Changing the interface of a nanobody against a Lactobacillus DUF806 family protein

Target sequence: MISPPITEVYKLIAKQDYDWLDLLASGNKAPDATGKYTSILIQNADETPDGIRNNRSTLIRFRIEIQIFFKKGFSQNIYEKRQVIEDLLQDDGWILSDERPPVPDPKTQQTFMTIYFIKNYRRK

Starting nanobody sequence: DVQLVESGGGLVNPGGSLRLSCAASGRSFSFYSMGWFRQAPGKEREFVVAILKSGYTYDAVSLEGRFTISRDNAKNTVYLQINSLRPEDTAVYYCASTNRRVLPIDYPPAYFDYWGQGTLVTVSS

Co-folded model of the target and the binder:
């Protein structure tokens, strides 16, 4: 049984130890209600059977959602930070499948960006 | 690269409070994220609370906010304040550190590189 590769993506991003990133989490909500911290939230978005051979699925496609919440007063270029994350995951074999423009979070008024990636994994 | 020494453990009554200390040698705590873990007899080591380089703190939800971490960079010391002590809090408490700025909040134990020897807290029944 293959499970979503959330821990793999967490480790990949955490390894970079970016000086502009404060928090890294999974779950339904950002871990910071104050807007004081820049956060990345990683979630499983979808799972789809793929690679049909001999009437059996040989692959599973995971789609993950990455949200980047920028702290209030973030002074660096947010599109550069999105690109940094996109490049990192693409270099690890993830395919960028969607990216959305920056929007304010209605709760904290933080600017956040959402990006989606897909990757196939071999079934055992 | 850093050696960690916990102190302040001992025998306490239920409902009491205790403050543990973790002193570092070798390097300033300001360059590390710090955490507290505990291990009761016959159980696996479990996460208690952490403070990141950024100052963000988080704790294990099961502990109901009774455990608070703080840092005194001038003394190169991290503290664990334990309130409303219960017999199930009896364990060896460990201080740990990592040079990482960012930790996955959901999976903290795997990311700490340096560990102290532990200090025993016993809560009388």
């Amino acid at each position: 049984m293959i499970s979503p590769p959330i821990t793999e993506v967490y480790k990949l991003i955490a390894k970079q130890d970016y000086d502009w990133l404060d928090l890294l989490a999974s779950g339904n909500k950002a871990p910071d209600a104050t807007g004081k911290y820049t956060s990345i939230l990683i979630q499983n978005a979808d799972e789809t059977p793929d690679g049909i051979r001999n009437n059996r699925s040989t692959l599973i496609r995971f789609r993950i959602e990455i949200q980047i919440f920028f702290k209030k007063g973030f002074s660096q270029n947010i599109y550069e930070k999105r690109q940094v994350i996109e490049d990192l995951l693409q270099d690890d074999g993830w395919i960028l499948s969607d990216e959305r423009p920056p929007v304010p979070d209605p709760k904290t008024q933080q600017t956040f960006m959402t990006i989606y990636f897909i990757k196939n994994y071999r079934r055992k | 690269d850093v050696q960690l020494v916990e102190s302040g453990g001992g025998l306490v009554n239920p409902g009491g409070s205790l403050r543990l200390s973790c002193a570092a040698s070798g390097r300033s705590f300001s360059f590390y994220s710090m955490g507290w873990f505990r291990q009761a007899p016959g159980k696996e080591r479990e996460f208690v609370v952490a403070i990141l380089k950024s100052g963000y703190t988080y704790d294990a939800v099961s502990l109901e906010g009774r455990f608070t971490i703080s840092r005194d960079n001038a003394k190169n010391t991290v503290y664990l304040q334990i309130n409303s002590l219960r017999p199930e809090d009896t364990a060896v408490y460990y201080c740990a550190s990592t040079n990482r700025r960012v930790l996955p909040i959901d999976y903290p134990p795997a990311y700490f590189d340096y560990w102290g020897q532990g200090t025993l807290v016993t809560v009388s029944s």

The site on this DUF806 protein comprised helical residues T7, Y10 and A14, a strand from L23 to S26, and loop residues D17, Y18, D19, L21, D22, P31, D32 and Y37. The nanobody met it through its CDR2 (positions 54 and 56) and CDR3 (101 to 111). Numbering is sequential along each chain.

All structures and effects on binding were computed from predicted interfaces, not measured. Each mutant of the binder was built on the baseline, the best design so far, and compared with it.

L52P/S54T/Y56R/I105Y was predicted to be harmful. No reliable binding arrangement emerged. In the baseline, binder Y56 lay against target L23 and Y37 and hydrogen-bonded to the P31 backbone, while binder I105 touched target A25 and P31. Arginine may have replaced the ring poorly, or tyrosine may have crowded position 105.

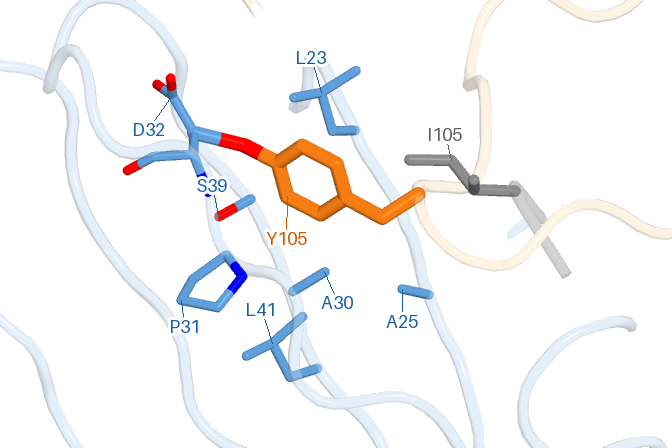
I105Y near target L23, A25 and P31, with the old side chain gray, the new one orange and the target blue. Here and below, any dashes link polar atoms that lie close in one sampled model; the discussion ignores those that don't recur across predictions.

R101S/Y107L was predicted to be harmless, with no real gain, and was not kept. Serine gave up the arginine's salt bridge to target D22 but preserved its backbone hydrogen bond to D17. Leucine touched target Y10 as tyrosine had. The salt bridge therefore seemed dispensable.

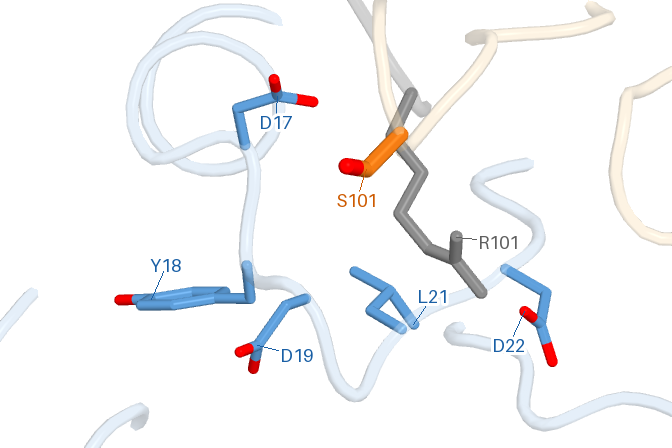
R101S beside target D17, D19 and D22.

With R100Y/V102N, the modelled interface deteriorated. Binder R100 had only grazed the target, whereas V102 had rested against target L21, D22 and L24. Asparagine may have suited those leucines poorly, but the mutant could not be placed dependably enough to tell.

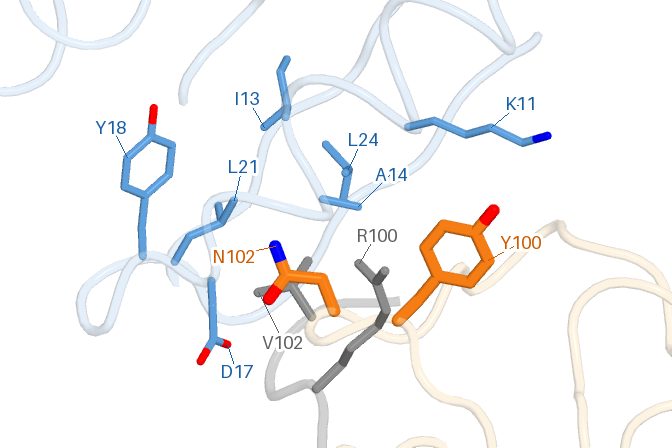
V102N and R100Y near target A14, D17, L21 and L24.

V102Y/P104M was predicted to be harmful, and its position on the target was uncertain. The compact valine had sat by target L21 and L24, and the proline by Y10 and A14. Both replacements were larger, so crowding was one possibility.

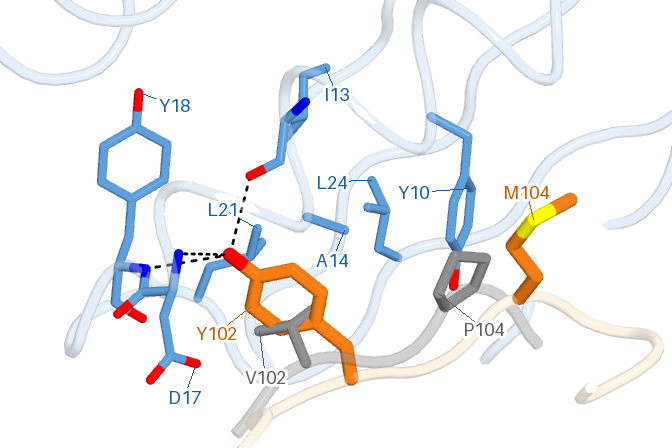
V102Y and P104M near target Y10, A14, L21 and L24.

The modelled interface deteriorated with G55Q/Y56H/D106S/Y111T. Binder D106 had hydrogen-bonded to target Y10 and S26, Y56 had bonded to the P31 backbone, and Y111 had touched K11. Shorter side chains might not reach these partners, although no trustworthy complex was available to check.

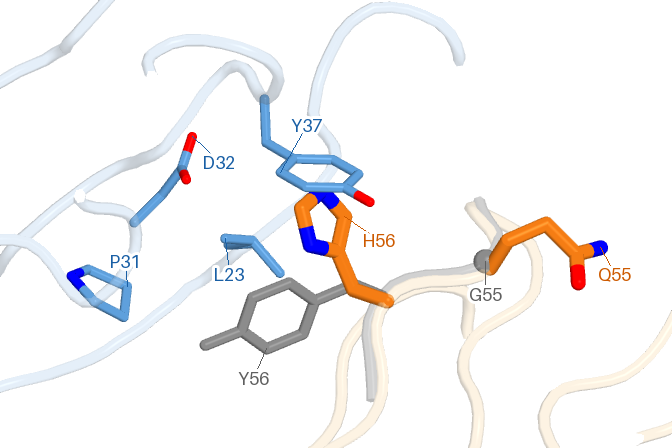
Y56H and G55Q, laid onto the earlier design's pose, near target L23, P31 and Y37.

F31D/R101K/L103F/I105V improved the modelled interface greatly and became the baseline. Binder L103 had scarcely reached target L24, but F103 lay against L23 and formed backbone-to-backbone hydrogen bonds with D22 and L24. Binder V105 kept the isoleucine's backbone bond to target L24 and added one to Y10. K101 lacked the salt bridge, and CDR1 position 31 made no lasting contact either way. Closer pairing with the target strand plausibly explained the gain, though no single change could be credited.

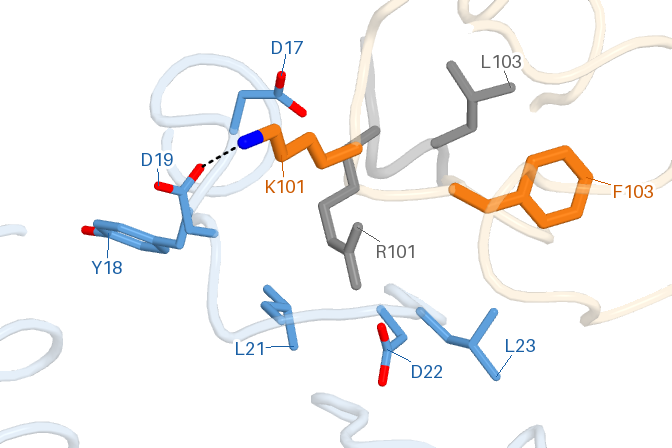
R101K and L103F beside target D17, D19, D22 and L23.

V102T/P104L was predicted to be helpful and was carried forward. Threonine resembles valine in shape but carries a hydroxyl, and here it added hydrogen bonds to the backbone of target Y18 and L21. Binder L104 reached target A14 and L24 as well as Y10, the proline's only partner in that baseline. These gains apparently outweighed a lost hydrogen bond from binder D106 to target Y10.

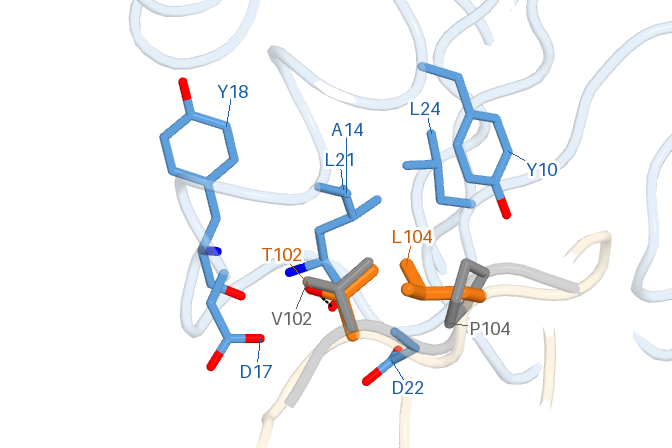
V102T and P104L among target Y10, A14, Y18, L21 and L24.

R100S/V105I/D106F/Y107T was predicted to be very harmful, leaving no credible model of the complex. Phenylalanine could not reproduce the side-chain hydrogen bonds from binder D106 to target S26. That seemed a likelier cause than V105I, which restored a residue the starting design had accommodated.

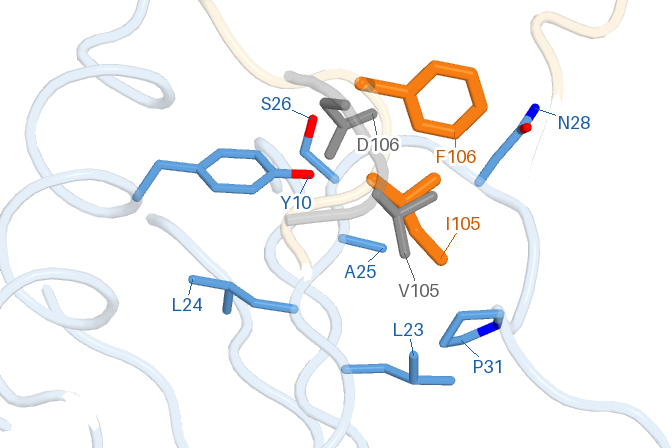
V105I and D106F near target Y10, L24, A25 and S26.

With S54V/L104F, the modelled interface improved, and this mutant became the baseline. In CDR2, valine rested against target Y37, which serine had only brushed. Binder F104 retained target Y10 and A14 but lost L24, and binder D106 regained its hydrogen bond to Y10. Nonpolar side chains may have suited both tyrosine surfaces, but the two changes were not separated.

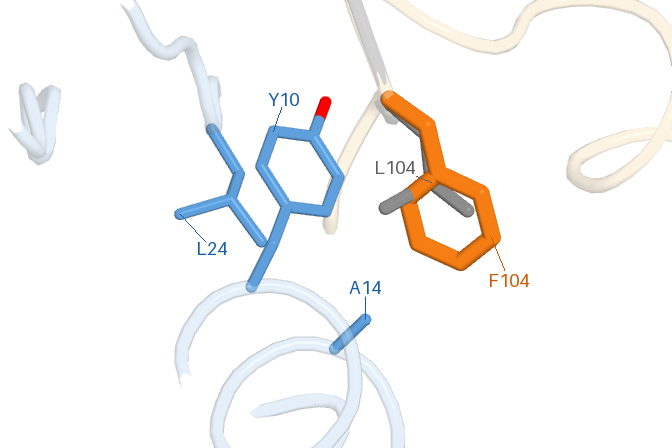
L104F beside target Y10, A14 and L24.

T102H/D106Y was predicted to be very harmful. The model found no convincing placement. Rings replaced two short polar side chains, one bonded to the backbone of target Y18 and L21 and the other to target Y10 and S26. The larger groups probably could not keep that geometry.

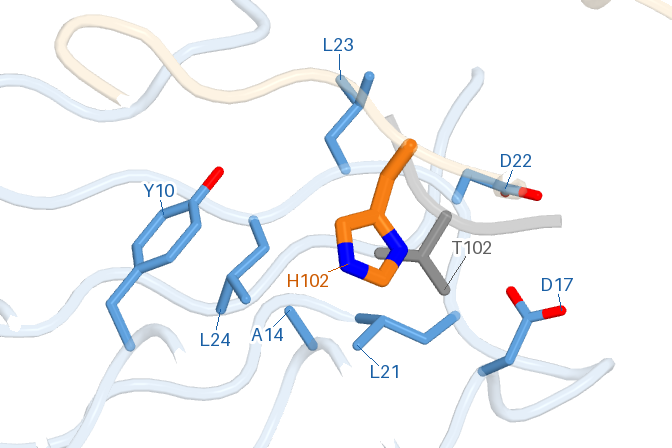
T102H near target D17, L21, L23 and L24.

The modelled interface deteriorated sharply with V54T/T98N/K101R/F104P. Binder R101 restored the salt bridge to target D22 but came close to the like charge of target K71. P104 lost target A14, and binder T102 lost its bond to the Y18 backbone. T54 still touched target Y37, and position 98 stayed out of steady contact. Charge repulsion and reduced helix coverage may both have contributed.

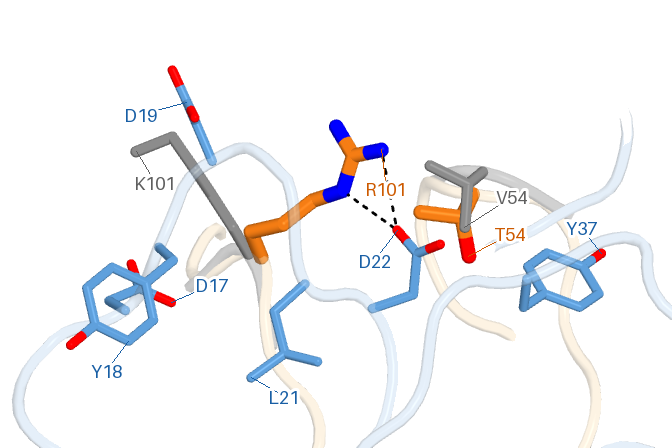
K101R and V54T with target D17, D19, D22 and Y37.

Y56S/T102S/V105A/Y107F was predicted to be very harmful, and no dependable complex resulted. Every change removed atoms: the ring against target L23 and Y37, a methyl near L21, two methyls near A25 and P31, and a hydroxyl from the residue touching Y10. The combined loss of nonpolar surface was a plausible cause.

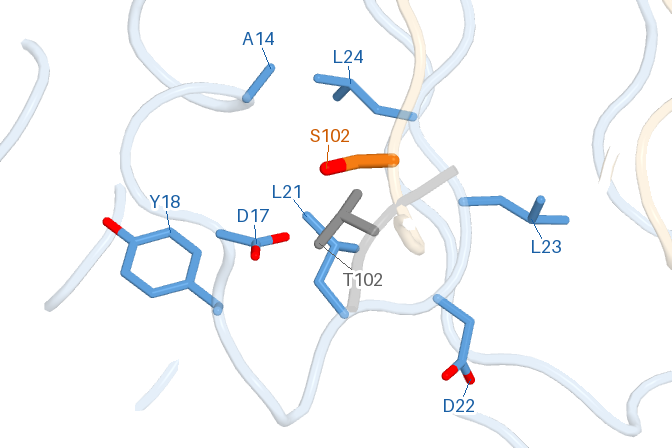
T102S near target D17, Y18, L21 and L23.

Y56L/T102Y made the modelled interface deteriorate severely. Leucine lacked the hydroxyl for bonding to the backbone of target P31, and tyrosine was much bulkier than the threonine beside target L21. With the binding arrangement unresolved, neither change could be singled out.

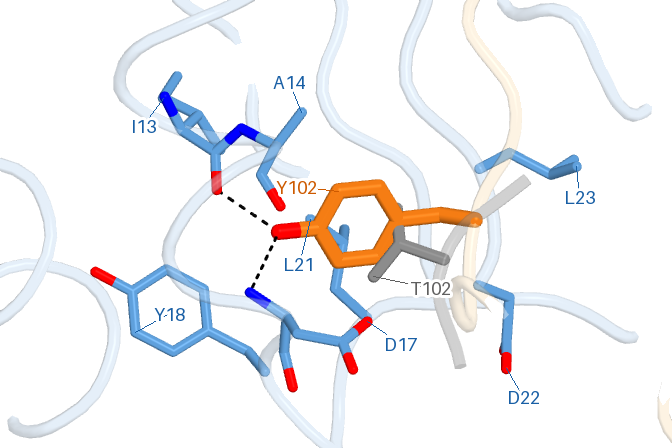
T102Y near target D17, Y18, L21 and L23.

V54S/K101R/F104P/V105F was predicted to be very harmful. Binder S54 drew away from target Y37, and P104 gave up A14. F105 kept its backbone bonds but traded side-chain contacts with target L24 and P31 for L23, which binder F103 no longer touched. Arginine's salt bridge to target D22 evidently did not compensate.

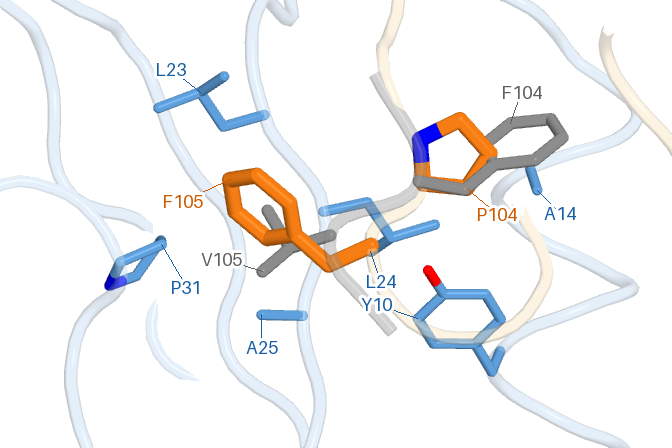
V105F and F104P among target Y10, A14, L23, A25 and P31.

With R100Y/K101R, the modelled interface deteriorated markedly. Binder Y100 gained contact with target D17, but R101 kept only its backbone bond there, losing the lysine's contacts along D17, Y18 and D19. Farther away, binder V105 lost target P31 and binder D106 lost a bond to Y10, suggesting that the loop had shifted.

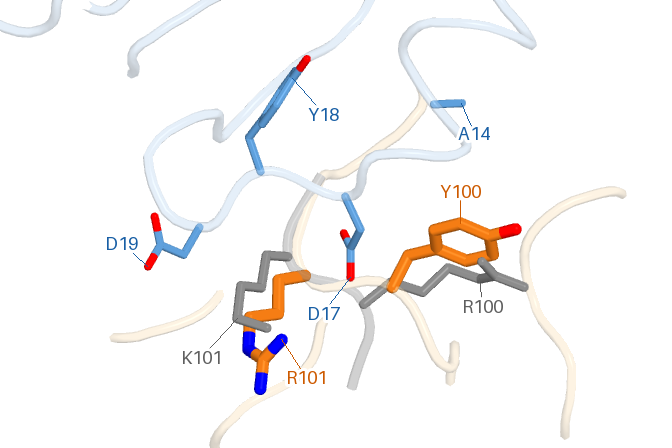
K101R and R100Y beside target D17, Y18 and D19.

L52Y/Y56F/R100L/D106N was predicted to be very harmful. Binder Y52 gained a hydrogen bond to target D22 and contacts with L23 and Y37, and L100 reached D17. However, F56 lost both of the tyrosine's hydrogen bonds, to target P31 and Y37. N106 still bonded to the backbone of target S26 but lost the side-chain bonds to S26 and Y10. The added contacts apparently could not replace these specific polar ones.

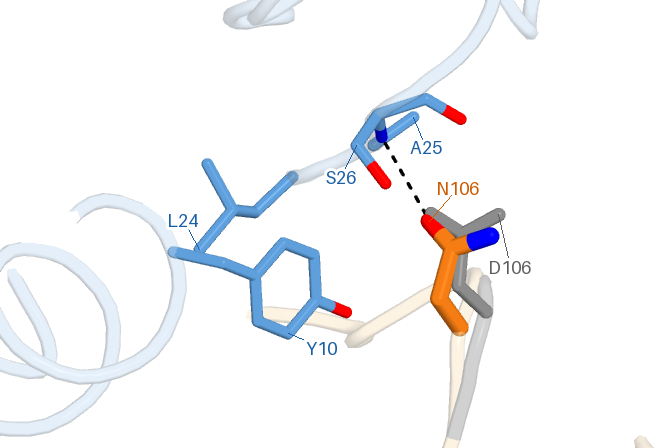
D106N beside target Y10, A25 and S26.

The best design was therefore the baseline established by S54V/L104F. It differed from the start by F31D/S54V/R101K/V102T/L103F/P104F/I105V, and its confidently modelled interface was predicted to be far better.

Final nanobody sequence: DVQLVESGGGLVNPGGSLRLSCAASGRSFSDYSMGWFRQAPGKEREFVVAILKVGYTYDAVSLEGRFTISRDNAKNTVYLQINSLRPEDTAVYYCASTNRKTFFVDYPPAYFDYWGQGTLVTVSS

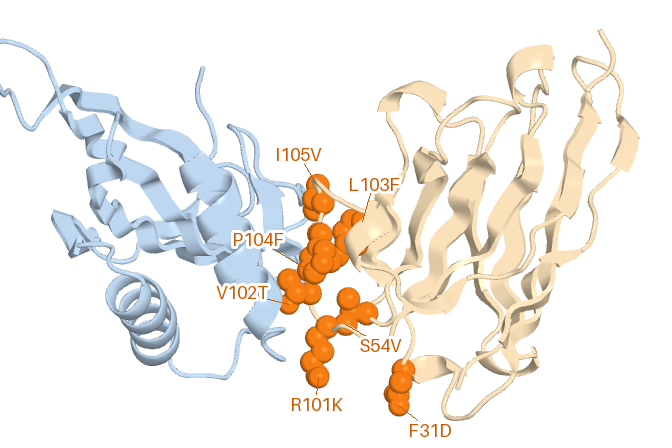
The final complex, with the target pale blue, the binder pale orange and side chains that differ from the start as orange spheres.

For this target, the predictions favor a CDR3 that pairs its backbone with target D22 and L24 through binder positions 103 and 105, with phenylalanine at 103 against L23 and a compact valine at 105 against A25 and P31. On either side, they favor short polar residues: threonine at 102 for the backbone of target Y18 and L21, and aspartate at 106 for target Y10 and S26. A large nonpolar residue at 104 covers target Y10 and A14, and lysine at 101 lies along target D17 to D19. In CDR2, they favor valine at 54 against target Y37 and tyrosine at 56, whose ring meets L23 and Y37 while its hydroxyl reaches the P31 backbone.

The predictions discourage replacing binder Y56 or D106, putting a ring at 102, returning to proline at 104, or restoring arginine at 101 for its salt bridge. Because every mutant combined changes, these preferences remain inferences from recurring patterns.